Client: The target is a BON domain-containing protein from Hyphomicrobiales.

Target sequence: MVIRFSGSDDASFGRQDHGHEAVGAAVSNALSAAYDIDASAITVSVVGSYVVLSGFVRSPVERQRAEDVAGEIVGENYVRSRLLYPRIS

Starting minibinder: SPPEDLSADDLRELIYITREHIQMLKQILRTMKLSDEMARDVREQLQEAEEFYEELKKALAAN

The two are predicted to dock like this:
Amino acid sequence: MVIRFSGSDDASFGRQDHGHEAVGAAVSNALSAAYDIDASAITVSVVGSYVVLSGFVRSPVERQRAEDVAGEIVGENYVRSRLLYPRIS
Amino acid sequence: SPPEDLSADDLRELIYITREHIQMLKQILRTMKLSDEMARDVREQLQEAEEFYEELKKALAAN
Repeated sequence: MVIRFSGSDDASFGRQDHGHEAVGAAVSNALSAAYDIDASAITVSVVGSYVVLSGFVRSPVERQRAEDVAGEIVGENYVRSRLLYPRIS
Repeated sequence: SPPEDLSADDLRELIYITREHIQMLKQILRTMKLSDEMARDVREQLQEAEEFYEELKKALAAN
């Protein structure tokens, strides 16, 4: 409960890397669980409050789905996508 | 809230990432034959990336 009242983390609450690791893992797990996303080529990175999606998806629809899934965890305003399409035709 | 909550180091990292993304999207538009749907998608991504890039630079200047 005390942790909830601290707006900023201190050393006793844990490291920023630890919180970022948990967020990154949650997003990665959610992407892997989604039926309509092939997440095998997606890399999830955390920069400050942002989640950055990098790598490859198969289509613009799949890109939007990946962004939506990540946005459910961190908020749509905190998702940045660098996803590309390996077969552009 | 968006970028003003970030440290200067985080802002610089996002600026670098976003600049690299913009350059790649521009190269795709210059060099690849794209369907109408794919070209529209790439242009939308480019517009969004350029807007975010400007927001990040503004936040860094205020930081």

Consultant: Every structure and binding outcome discussed here is predicted by computer, not measured.

Client: What does Q45A do in the binder's second helix?

Consultant: It brings a large predicted loss. Gln45 rests against the target's Arg63, whereas alanine makes no lasting contact, probably because a methyl group offers neither the reach nor the polarity.

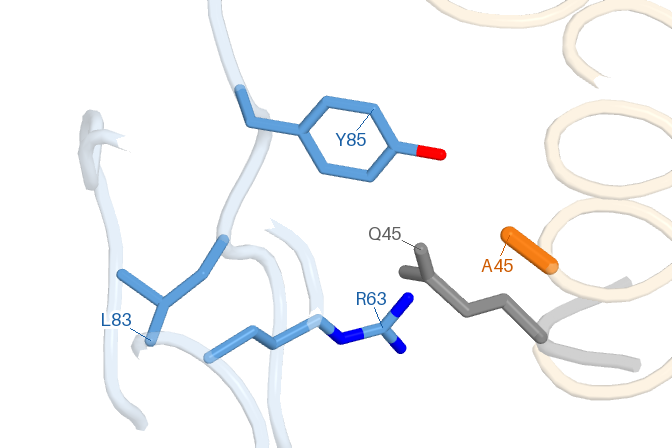
Q45A, with the old side chain gray, the new one orange, and target Arg63, Leu83 and Tyr85 blue. These views use one predicted model apiece and draw its polar contacts as dashes; some don't hold up in repeat predictions, and the text doesn't count them.

Client: And P2N/E20D/Q45D?

Consultant: This mutant outperforms the start in silico and becomes the template, the design that further swaps build on. In the first helix, Glu20 only grazes target Arg82, but Asp20 forms a salt bridge with it. Asp45 bridges to target Arg63, while binder Asp41 loses its own bridge there and its hydrogen bond to target Tyr85. Loop position 2 stays marginal. The new charge pairs plausibly help, though no swap is isolated.

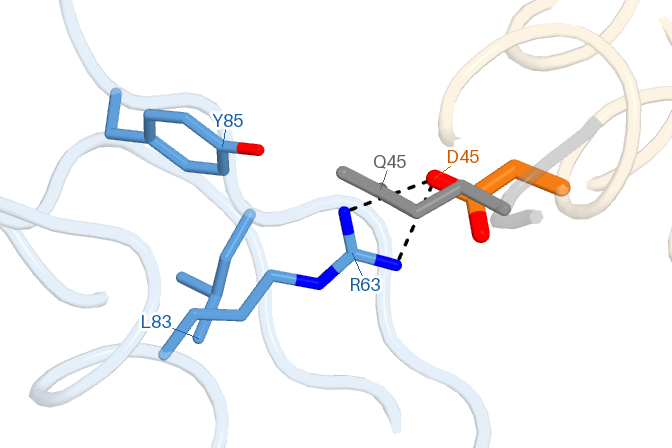
Q45D beside target Arg63, Leu83 and Tyr85.

Client: How does E13R/K33I/A49S fare?

Consultant: It is expected to be a much weaker binder. First-helix position 13 still lies against target Val47, loop position 33 stays unengaged, and second-helix position 49 loses a faint touch on target Arg80. These contacts explain little, though replacing an acid with arginine may be unfavorable opposite an arginine-rich surface.

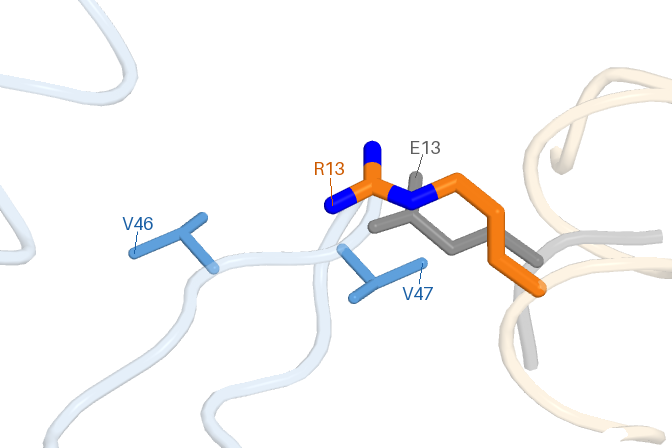
E13R near target Val46 and Val47.

Client: What about H21S, in the first helix?

Consultant: It underperforms badly in silico. His21 packs against target Arg82, and serine hydrogen-bonds to it instead. Although binder Ser1 also gains contact with target Asn77, the ring's broad surface seems to be worth more.

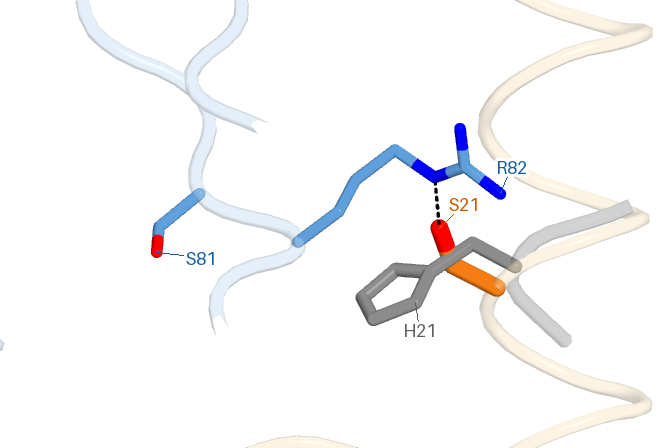
H21S with target Ser81 and Arg82.

Client: And P3G/D20E?

Consultant: The pair is predicted to impair binding severely. Loop position 3 has no stable contact either way, while Glu20 loses the salt bridge to target Arg82. The charge is unchanged, so the shorter aspartate may place it better, but glycine's flexibility could also contribute.

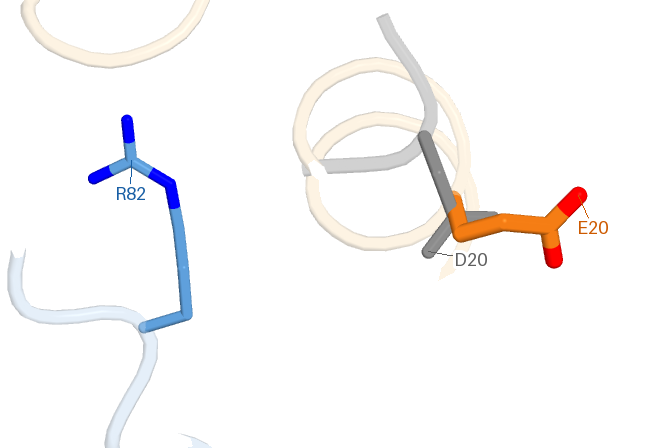
D20E with target Arg82.

Client: What comes of T31E/E48D?

Consultant: A predicted gain, and both swaps join the template. In the second helix, Glu48 merely brushes target Arg80, whereas Asp48 forms a salt bridge. First-helix position 31 stays off the interface. The shorter acid may again fit better, although Glu31's added negative charge could matter too.

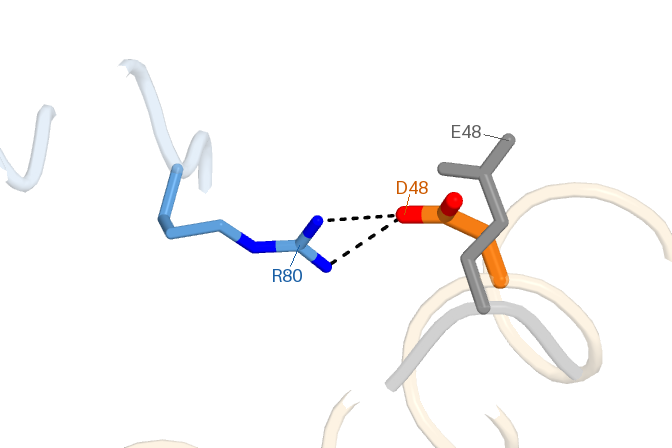
E48D with target Arg80.

Client: How about L6I/E13N/H21E?

Consultant: That is a far poorer predicted binder, with no reliable placement on the target. In the template, loop residue Leu6 covers target Gly48 and Tyr50, Glu13 meets target Val47, and His21 meets target Arg82. Reshaping all these contacts together may remove too much packing.

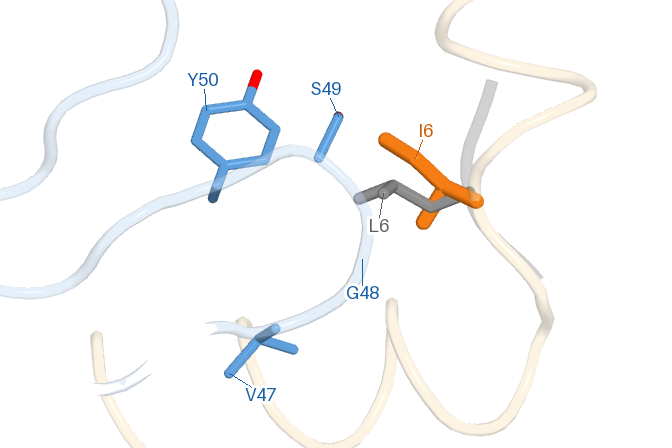
L6I overlaid on the template's pose, with target Val47, Gly48, Ser49 and Tyr50.

Client: And H21Y alone?

Consultant: It underperforms the template in silico. Tyrosine lies against target Arg82 just as histidine does, so the contacts don't explain the drop. It costs less than serine did, suggesting that a ring helps and that histidine's size or polarity suits best.

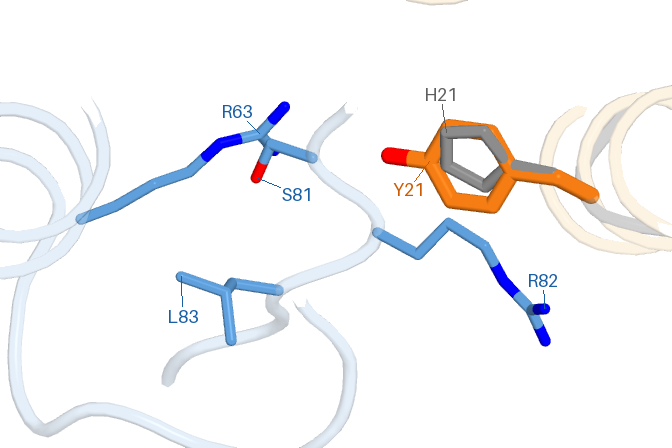
H21Y among target Arg63, Ser81, Arg82 and Leu83.

Client: What happens with L34F/M38A/F52L?

Consultant: The predicted loss is large, and the binding arrangement becomes uncertain. Beforehand, loop residue Leu34 touches target Ile88. In the second helix, Met38 meets target Tyr85, Arg87 and Ile88, and Phe52 meets target Tyr50 and Arg80. All the replacements are nonpolar, so shape and size probably matter.

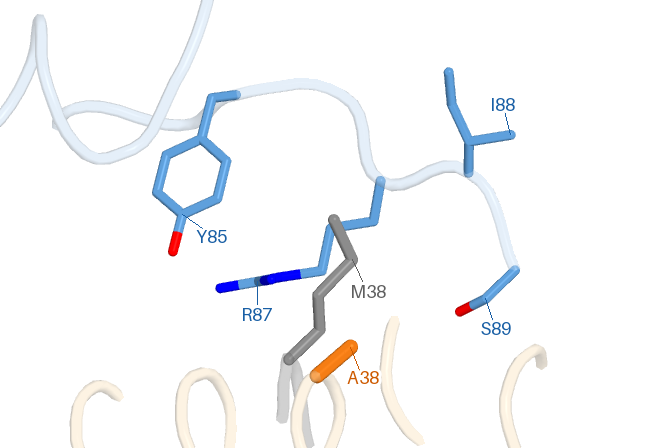
M38A with target Tyr85, Arg87, Ile88 and Ser89.

Client: And D10Q/L14S/D48E?

Consultant: It is expected to be a far weaker binder and cannot be placed with confidence. The template's first helix sets Asp10 against target Val47 and Gly48, and Leu14 against Val47 and Tyr50. Serine likely sacrifices hydrophobic packing, while reverting Asp48 may undo the bridge to target Arg80.

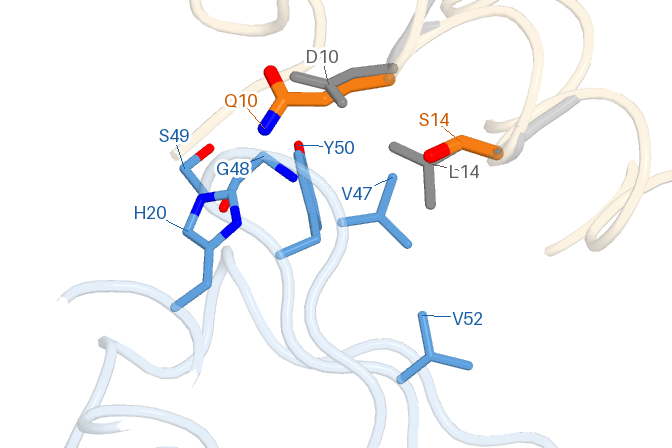
L14S and D10Q overlaid on the template's pose, near target Val47, Gly48, Tyr50 and Val52.

Client: What does P3E/E13N give?

Consultant: A much poorer predicted binder. Position 3 trades a light touch on target Tyr50 for a backbone hydrogen bond to Ser49, but Asn13 only skims target Val47. The binder shifts, and its Met32 and Val42 lose target Ser89 and Ile88, respectively. The lost packing apparently outweighs the new bond.

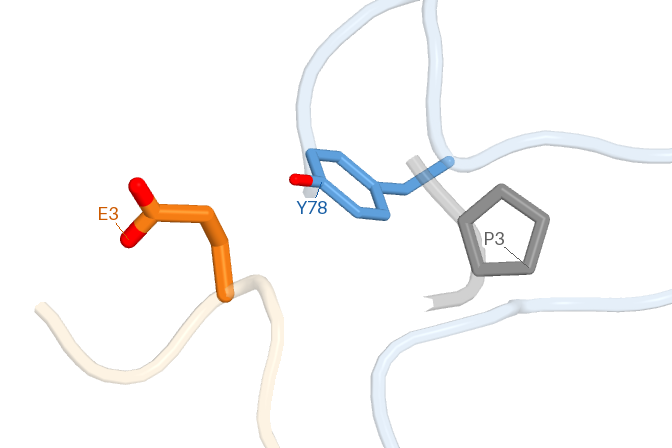
P3E near target Tyr78, with the old binder overlaid on the new pose.

Client: And M24E, in the first helix?

Consultant: This swap is predicted to improve binding and enters the template. Glu24 keeps methionine's packing against target Leu84 and adds a salt bridge to Arg82, so its carbon stem and charged tip both seem useful. Binder Met32, Leu34 and Val42 gain contact with target Arg87, while Ile17 stops packing against target Arg82 and Met32 leaves target Ile88 and Ser89.

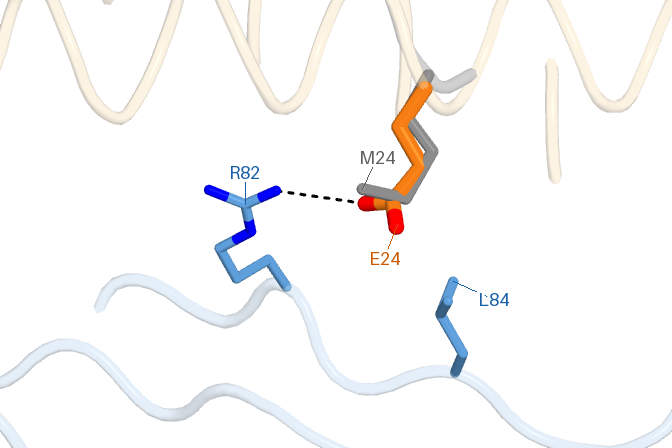
M24E with target Arg82 and Leu84.

Client: How does D10T/D45T compare?

Consultant: It underperforms in silico. Thr10 preserves the contact with target Val47, but Thr45 only grazes target Arg63, where Asp45 bridges to both Arg63 and Arg87. Binder Asp41 regains its bridge to Arg63, and binder Val42 loses Arg87. The missing charge at 45 is the likelier cause.

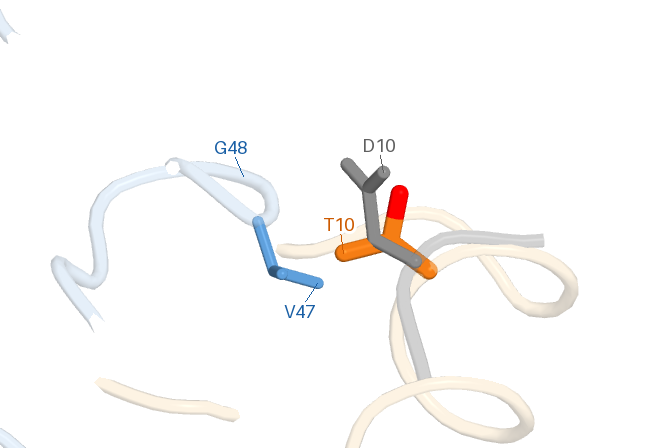
D10T beside target Val47 and Gly48.

Client: What about E13W/F52Y?

Consultant: It is predicted to impair binding greatly, leaving no trustworthy pose. Tryptophan adds bulk where Glu13 meets target Val47, and tyrosine adds a hydroxyl where Phe52 meets target Tyr50 and Arg80. Either could crowd the interface.

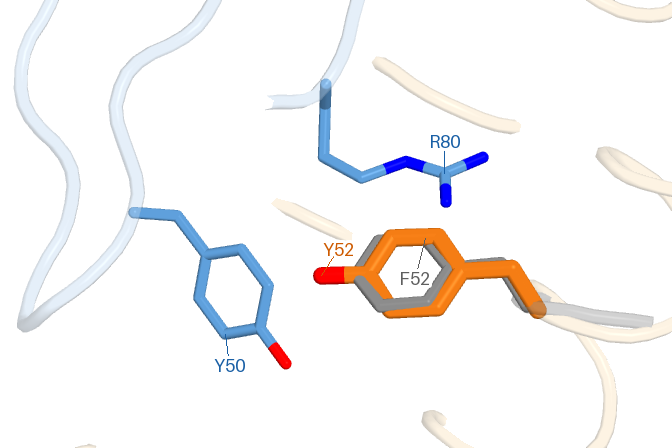
F52Y overlaid on the template's pose, with target Tyr50 and Arg80.

Client: And E13W/D45Q/F52M?

Consultant: This mutant underperforms by a wide margin in silico, and its placement is unresolved. Besides enlarging position 13, it removes the charge paired with target Arg63 and Arg87 and the ring against target Tyr50. Their effects cannot be separated.

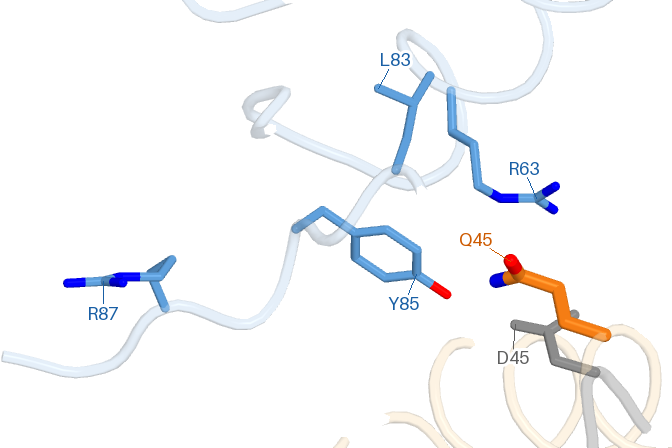
D45Q with target Arg63, Leu83, Tyr85 and Arg87.

Client: What follows from D10F/V42I/F52I?

Consultant: A heavy predicted loss, with no dependable view of the new contacts. A large ring replaces Asp10 beside target Val47, second-helix Val42 grows beside target Arg87, and flat Phe52 becomes branched. Every mutant altering Phe52 fares poorly, but each carries other swaps, so its importance remains an inference.

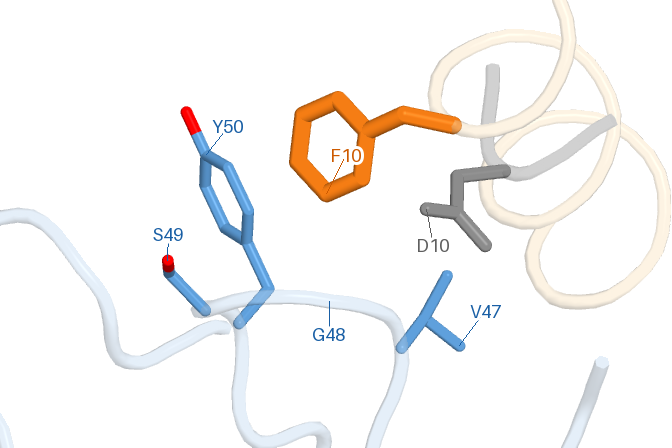
D10F with target Val47, Gly48, Ser49 and Tyr50.

Client: And K33P, in the loop between the helices?

Consultant: Predicted binding is about unchanged, and the template keeps Lys33. Its backbone hydrogen bond to target Ser89 gives way to proline's glancing contacts with Arg87, Ile88 and Ser89, and binder Met32 loses Arg87. These loop contacts appear to be dispensable or replaceable.

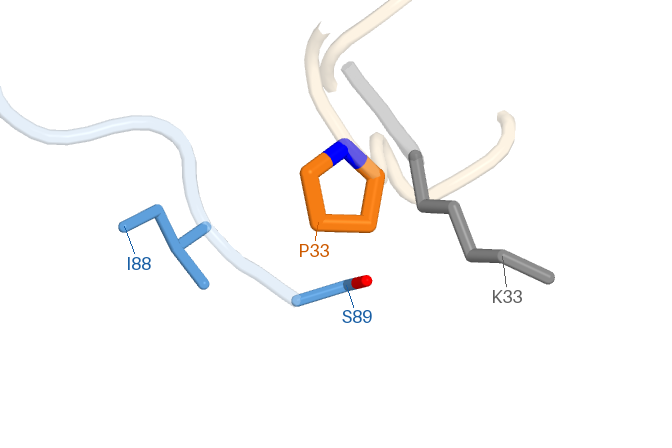
K33P near target Ile88 and Ser89.

Client: Which design is best overall?

Consultant: The one carrying P2N/E20D/M24E/T31E/Q45D/E48D. It is expected to be a much stronger binder than the start, and its interface is confidently modelled.

Final sequence: SNPEDLSADDLRELIYITRDHIQELKQILREMKLSDEMARDVREDLQDAEEFYEELKKALAAN

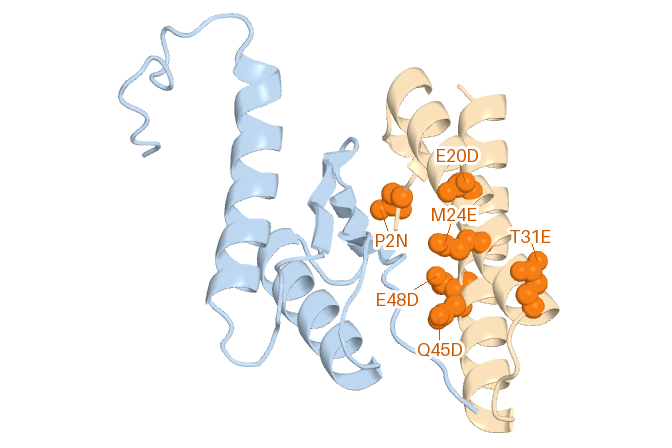
The final complex, with the target pale blue, the binder pale orange, and side chains that differ from the start as orange spheres.

Client: What does this target want from a binder?

Consultant: The predictions favor well-placed acids facing its arginines: binder Asp20 and Glu24 at target Arg82, Asp45 at Arg63 and Arg87, and Asp48 at Arg80. Aspartate appears preferable to glutamate at 20 and 48, though only Glu24, which also covers target Leu84, shows a gain as a lone swap.

They also favor keeping the packing around those charges: binder Leu6, Asp10, Glu13 and Leu14 over the target's Val47 to Tyr50 stretch, the His21 ring against target Arg82, aromatic Phe52 against target Tyr50 and Arg80, and nonpolar Leu34, Met38 and Val42 around target Arg87. They argue against neutralizing position 45, replacing His21, or reshaping several packing residues at once, and an added hydrogen bond need not repay lost packing.